Antibody substitutions against a Cytophagales copper ion binding protein

The target is a copper ion binding protein from Cytophagales, possibly a single domain of it: MIDLKVSDWPGQSDIFQTVEFQTIELPVKGMTCSGCESHVTHAVGELAGVKEVKASYEKGNAIVKYDPDKVEKDKIVEAINKTGYKVVEKPNNQ

The starting antibody Fv, numbered sequentially along each chain, is: VH: QVQLQQSGAELVKPGASVKLSCKASGYFSSGYSIQWVKQRPGQGLEWIGEIIPPRGKTNYNQKFKGKATLTVDTSSSTAYMQLSSLTSEDSAVYYCANERLYILYWGQGTTLTVSS VL: DVVMTQTPLSLPVSLGDQASISCRSSQSFLESIGDIYFHWYLQKPGQSPKLLIYKASNLLSGVPDRFSGSGSGTDFTLKISRVEAEDLGVYFCSQNNHPPITFGGGTKLEIK

Folding the sequences together gives this model.
Amino acid sequence: MIDLKVSDWPGQSDIFQTVEFQTIELPVKGMTCSGCESHVTHAVGELAGVKEVKASYEKGNAIVKYDPDKVEKDKIVEAINKTGYKVVEKPNNQ
Amino acid sequence: QVQLQQSGAELVKPGASVKLSCKASGYFSSGYSIQWVKQRPGQGLEWIGEIIPPRGKTNYNQKFKGKATLTVDTSSSTAYMQLSSLTSEDSAVYYCANERLYILYWGQGTTLTVSS
Amino acid sequence: DVVMTQTPLSLPVSLGDQASISCRSSQSFLESIGDIYFHWYLQKPGQSPKLLIYKASNLLSGVPDRFSGSGSGTDFTLKISRVEAEDLGVYFCSQNNHPPITFGGGTKLEIK
Repeated sequence: MIDLKVSDWPGQSDIFQTVEFQTIELPVKGMTCSGCESHVTHAVGELAGVKEVKASYEKGNAIVKYDPDKVEKDKIVEAINKTGYKVVEKPNNQ
Repeated sequence: QVQLQQSGAELVKPGASVKLSCKASGYFSSGYSIQWVKQRPGQGLEWIGEIIPPRGKTNYNQKFKGKATLTVDTSSSTAYMQLSSLTSEDSAVYYCANERLYILYWGQGTTLTVSS
Repeated sequence: DVVMTQTPLSLPVSLGDQASISCRSSQSFLESIGDIYFHWYLQKPGQSPKLLIYKASNLLSGVPDRFSGSGSGTDFTLKISRVEAEDLGVYFCSQNNHPPITFGGGTKLEIK
């Protein structure tokens, strides 16, 4: 048997599966300084399951590495928007 | 930084249950994790589990399933850990901690003594 | 679970000595994708553990530069170039790369 999942073992979360982190780039409008970056990284970093966050006012983005089993992308977007800066859609491909 | 204030020392009899509290000062945001860690005298640290408000999603160390139950009251920004069927092996200092970017920031600890 | 083995368990020193604390993990972090979440905490007498060094070698702001951290793979080291009285306590390593988080057994830095 080569297809046995760890989650089939007794009890919920009895054996932690290999965690697959995701990395997303979120375009962020309104950051103009390093203090703006710190607001974003602080707000996102408070979320459980966020492993890394880097915000750049020069690139207009936030790059977030996170555990999708602990936090959803929508919560990351919400946390950024609450700082007063705004996650926007990329202009590529419409 | 978040500050965590834990409940005071407990002295309990074997077989009883105890509920320890961990109050977060300041903002207790959605998705803010509270971790629990056991430290027995002269021994290392063992992770017990975590709880993530407001829905209270929990993850437990296998060794503590059935022993520890984690809950949260978001209105008071307080996390709780109940320990059941107490034995002398449960005598320890119990810490709550906030995990931020996979680093722990610890409360002051609660000493639990299980003695007849 | 990843086993973290600290040596020595007790490290008696005189003030001004260099101190070195080792932590060995049962699994290599070289194969991990991303950064190494290996951290050092200090627990001073009567206090809770506090972060000193994160991601193996990065000193937390406010930690004196007489502290340093190094290592990769399975072997990690914390060094103090000149021990001061405020450095006494129990040092714990931890890993947070492979669930669940695990800790070393601690090294008590104490005066001879």

All structures and binding changes here are computed predictions, and none has been checked by measurement.

What does VH Ser33Tyr/Glu99Asp/Leu101Ile do to the starting design, our first reference? Predicted affinity is far lower. In the reference, VH Ser33 rests on target Ala48, VH Glu99 grazes target Lys70, and VH Leu101 lies against target Gly45 and Val50. The variant cannot be placed reliably, and no single substitution can be blamed.

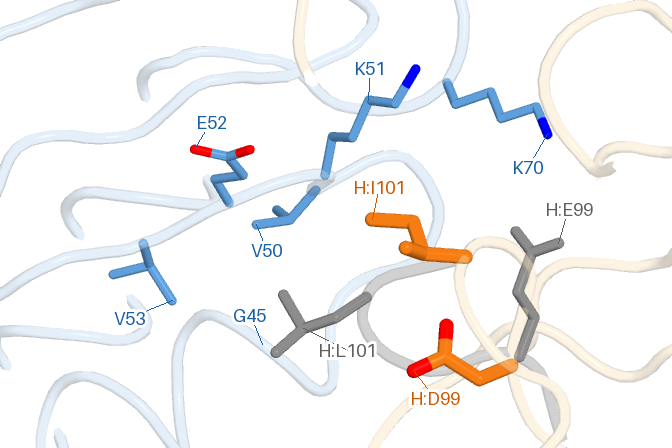
VH Leu101Ile and Glu99Asp, overlaid on the reference pose near target Gly45, Val50 and Lys70, with old side chains gray, new ones orange and target residues blue. In every panel, a dashed line is a polar contact in that particular model; some don't hold up in repeat predictions, and the text doesn't count them.

How does VH Ile52Val fare? It is expected to hurt badly. This CDR-H2 isoleucine sits against target Ala48 and Lys70, and with valine the binding position becomes uncertain. One carbon fewer may leave the side chain too short to fill that space.

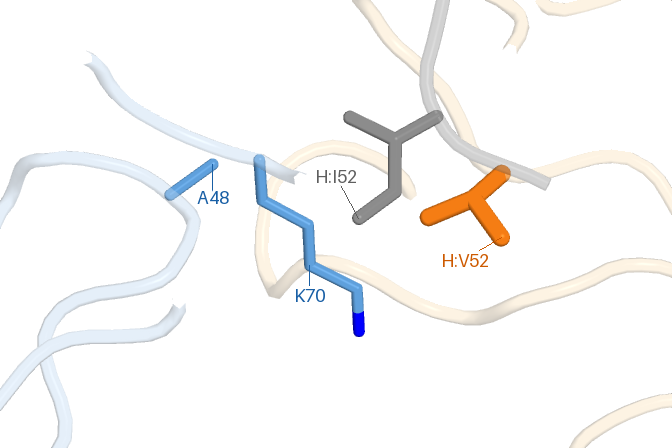
VH Ile52Val with target Ala48 and Lys70.

What about VH Leu101Met? Predicted affinity falls sharply. No dependable complex emerges once methionine replaces the CDR-H3 leucine over target Gly45 and Val50. Both side chains are hydrophobic, so the leucine's branched shape probably matters too.

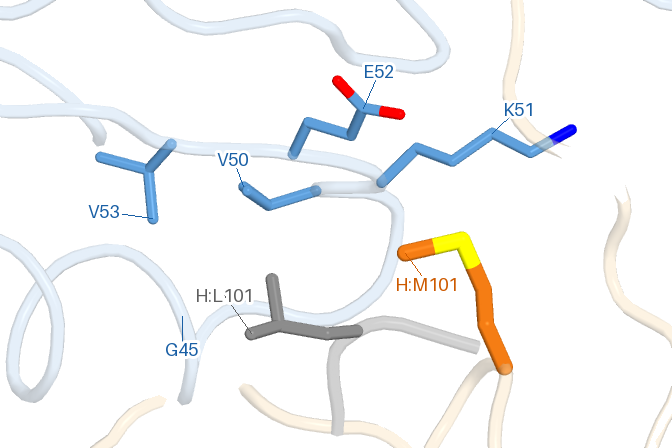
VH Leu101Met, overlaid on the reference pose near target Gly45 and Val50.

What happens with VH Leu101Tyr and VL Asp35Gln/Lys55Val? Predicted affinity is much lower. VL Asp35 lies near the like-charged target Glu52, while VL Lys55 has no lasting contact. Removing that repulsion might be outweighed by a bulky ring at VH 101, but the model gives no trustworthy arrangement and the effects cannot be separated.

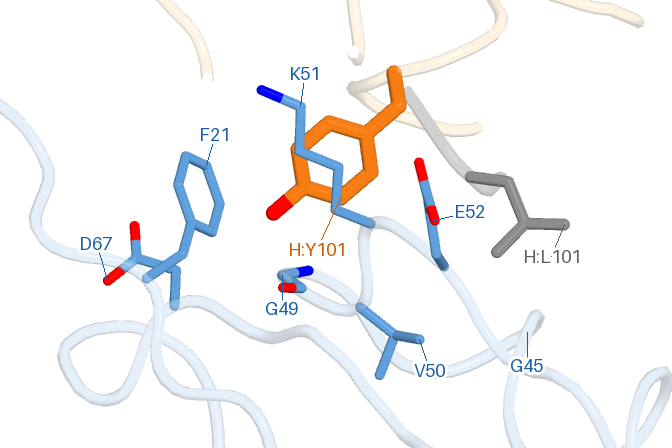
VH Leu101Tyr, overlaid on the reference pose near target Gly45, Val50 and Glu52.

How does VH Lys57Asn compare? A large loss of affinity is predicted. The CDR-H2 lysine donates a hydrogen bond to the backbone of target Asp69, and the variant finds no settled position. Asparagine, shorter and uncharged, may be unable to reach this acidic loop.

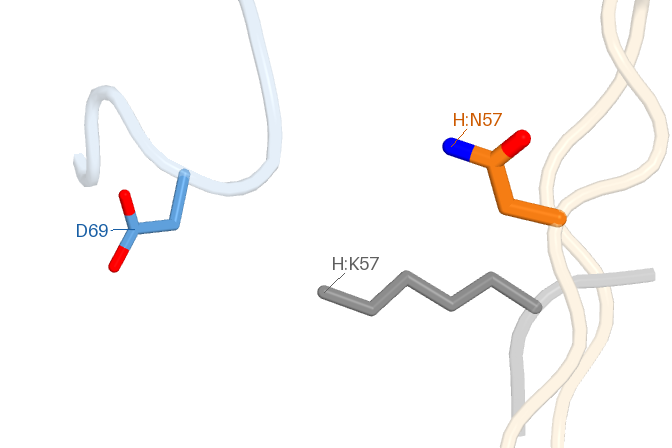
VH Lys57Asn with target Asp69.

What follows from VH Tyr102Leu? It is expected to hurt considerably. The CDR-H3 tyrosine spreads across target Phe21, Gly49, Val50 and Lys51, whereas leucine yields no convincing complex. A broad aromatic ring probably covers this patch in a way leucine cannot.

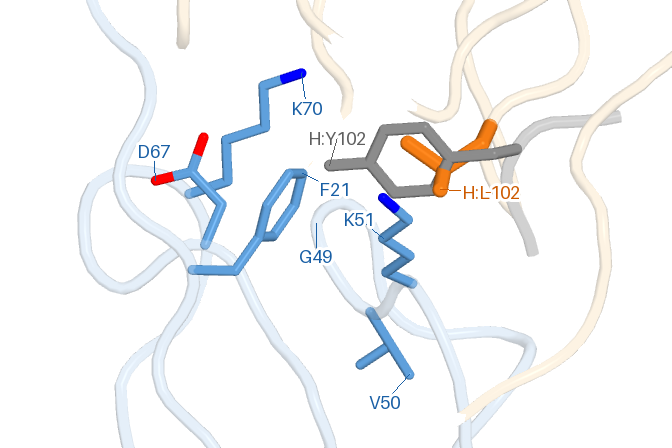
VH Tyr102Leu with target Phe21, Gly49, Val50 and Lys51.

What is the effect of VH Arg100Gln? Predicted affinity is higher, and this design becomes the reference. The CDR-H3 arginine leans on target Gly45, while glutamine settles against neighboring Glu46. The arginine makes no salt bridge, so a smaller, neutral polar group may fit this helix at little cost.

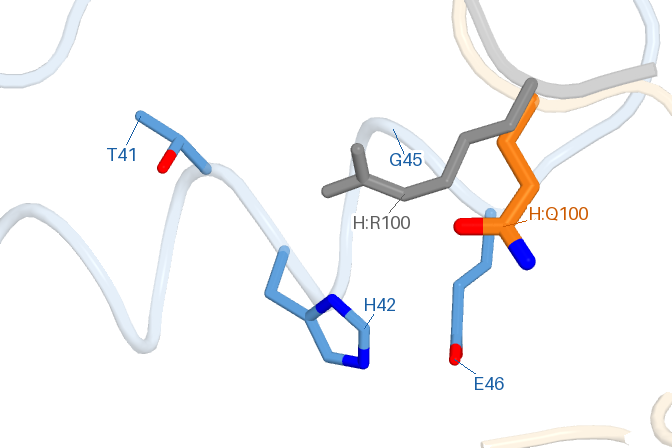
VH Arg100Gln with target His42, Gly45 and Glu46.

How does the new reference respond to VH Tyr32Trp/Ser33Thr/Ile52Thr? Predicted affinity drops steeply. All these positions border target Ala48, with VH Tyr32 also brushing target Glu46 and VH Ile52 meeting target Lys70. The variant's placement is unresolved. Threonine at VH 52 is short like the earlier valine, which could contribute, though the other substitutions may matter as well.

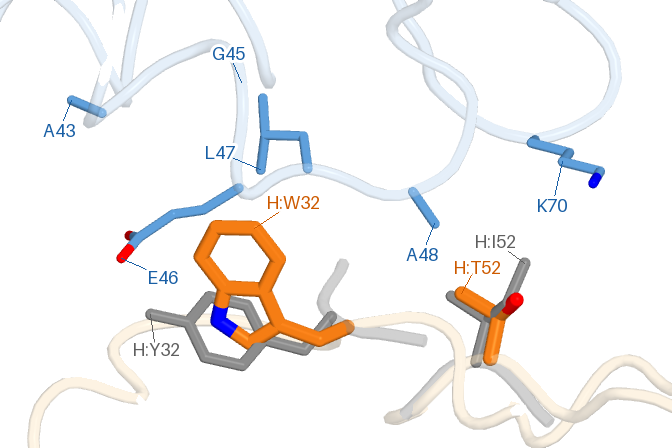
VH Ile52Thr and Tyr32Trp, overlaid on the reference pose near target Glu46, Ala48 and Lys70.

Where does VH Asn59Arg lead? It is expected to hurt severely. The CDR-H2 asparagine only skims target Lys70, and with arginine no reliable binding mode is found. A large positive group may repel that lysine or disturb its salt bridge with VH Glu50.

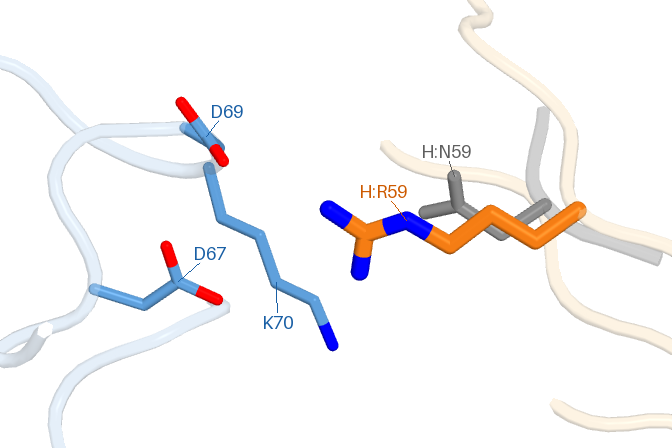
VH Asn59Arg, overlaid on the reference pose near target Asp67, Asp69 and Lys70.

What comes of VH Leu101Gly? Predicted affinity is far below the reference. Glycine removes the side chain covering target Gly45 and Val50, and the complex becomes ill defined. Together with the methionine result, this suggests that the spot needs filling by a particular shape.

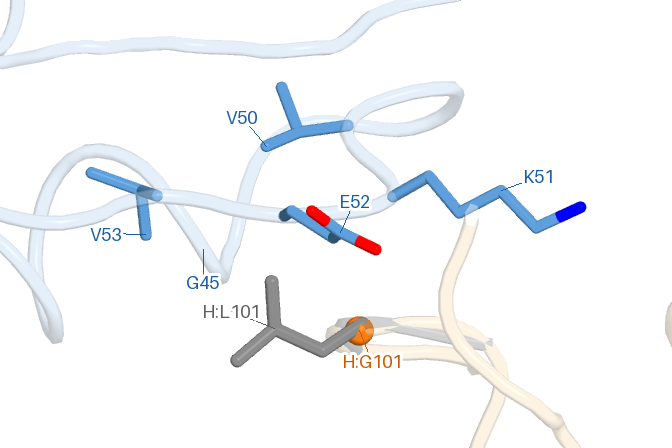
VH Leu101Gly, overlaid on the reference pose near target Gly45 and Val50.

What does VL Glu31Asp do? Predicted affinity is essentially unchanged, so the reference stays. Neither acid at this CDR-L1 position engages the target consistently, and the charge is preserved.

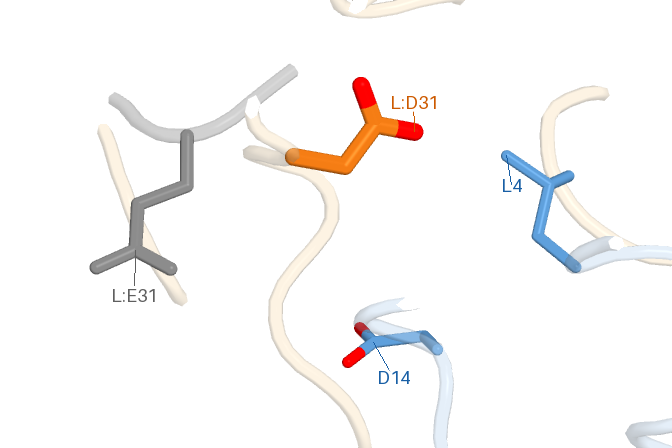
VL Glu31Asp with target Leu4 and Asp14.

And VH Ile103Thr? Predicted affinity is lower. Neither residue keeps in touch with the target, so contacts do not explain the loss. The isoleucine might support CDR-H3 from within.

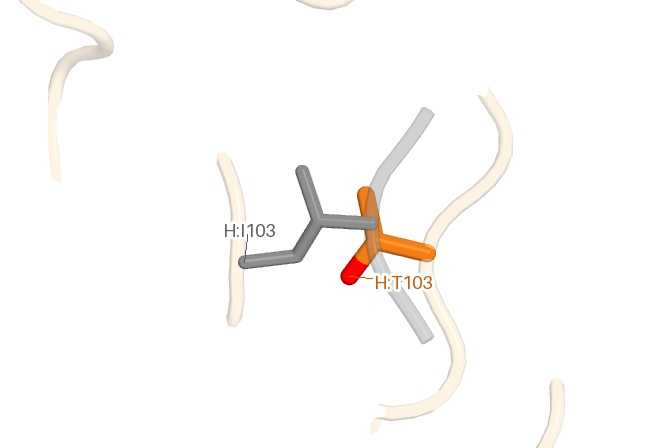
VH Ile103Thr, with no target residue close enough to be drawn.

How does VH Gly31Asn turn out? It is expected to help, and it joins VH Arg100Gln in the reference. Both residues make the same backbone-to-backbone hydrogen bond with target Ala48. The antibody shifts, however, and VH Phe28 now rests on target Ala43 and gains backbone hydrogen bonds to target Glu46 and Lys82. Replacing a flexible glycine may favor a CDR-H1 shape that brings Phe28 onto these helices.

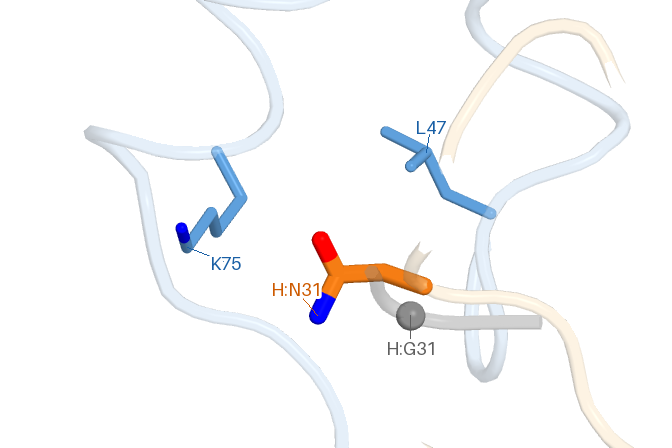
VH Gly31Asn with target Leu47 and Lys75.

What results from VH Gly26His/Ser29Val/Glu50Asp? Predicted affinity is markedly lower. VH 26 loses a faint contact with target Glu46, and VH 29 its backbone hydrogen bond to the same residue. The salt bridge from VH 50 to target Lys70 disappears, perhaps because aspartate is too short. The antibody moves, and although VH Asn31 picks up a hydrogen bond to the target Lys70 backbone, VH Phe28 loses its hold on the helices. Each substitution's share is unknown.

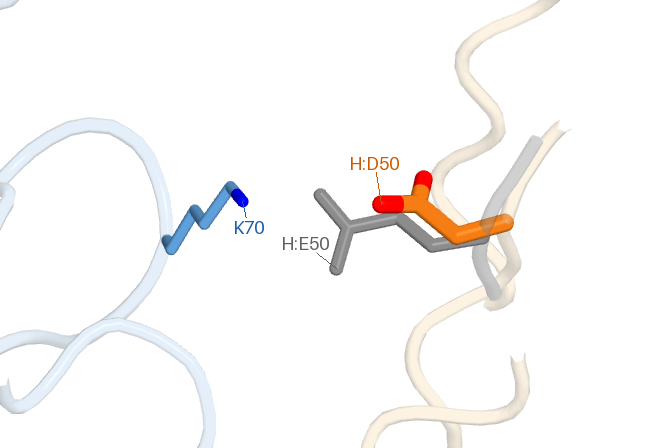
VH Glu50Asp with target Lys70.

What do VH Ser30Asp and VL Ile33Asp/His98Tyr bring? Predicted affinity rises, and all are carried forward. None of the old residues has a stable target contact. VH Asp30 now forms a salt bridge with target Lys75, and VL Asp33 nestles against target Lys65 with a salt bridge and a backbone hydrogen bond. VL Tyr98 still makes no lasting contact. Pairing acids with these lysines plausibly explains the gain, but no substitution is tested alone.

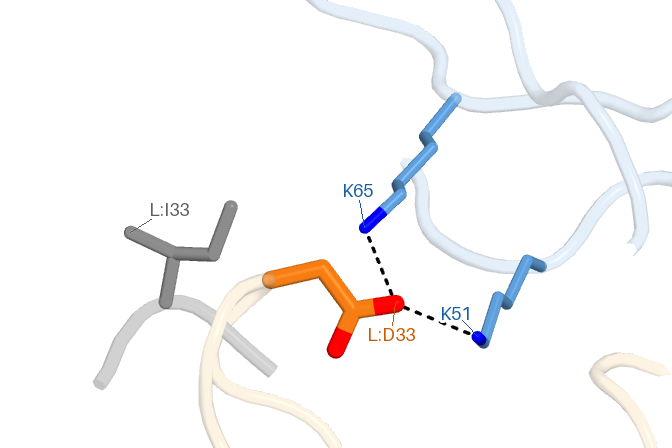
VL Ile33Asp with target Lys51 and Lys65.

The best design overall carries VH Ser30Asp/Gly31Asn/Arg100Gln and VL Ile33Asp/His98Tyr. Its interface is modelled with confidence, and its predicted affinity is far higher than at the start.

Its sequence is: VH: QVQLQQSGAELVKPGASVKLSCKASGYFSDNYSIQWVKQRPGQGLEWIGEIIPPRGKTNYNQKFKGKATLTVDTSSSTAYMQLSSLTSEDSAVYYCANEQLYILYWGQGTTLTVSS VL: DVVMTQTPLSLPVSLGDQASISCRSSQSFLESDGDIYFHWYLQKPGQSPKLLIYKASNLLSGVPDRFSGSGSGTDFTLKISRVEAEDLGVYFCSQNNYPPITFGGGTKLEIK

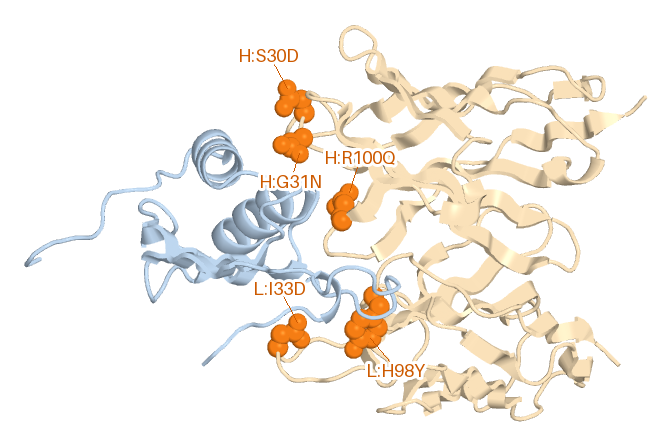
The final complex, with the target pale blue, the antibody pale orange and side chains that differ from the start as orange spheres.

What does this target want from a binder? The predictions favor a closely fitted core over target Gly45 to Lys51 and nearby Phe21, with leucine at VH 101, an aromatic tyrosine at VH 102 and isoleucine at VH 52. They prefer glutamine to arginine at VH 100 and asparagine to glycine at VH 31, with VH Phe28 lying on target Ala43, Lys82 and Thr83. VL Tyr37 adds hydrogen bonds to target Lys51 and Glu52.

Around that core, they favor complementary charges: VH Glu50 with target Lys70, VH Asp30 with target Lys75, VL Asp33 with target Lys65, and VH Arg55 with target Glu72. They argue against reshaping VH 101, shrinking VH 52 or 102, and placing arginine at VH 59. VH Lys57 and Ile103 also appear worth keeping, although neither is among the final design's main contacts.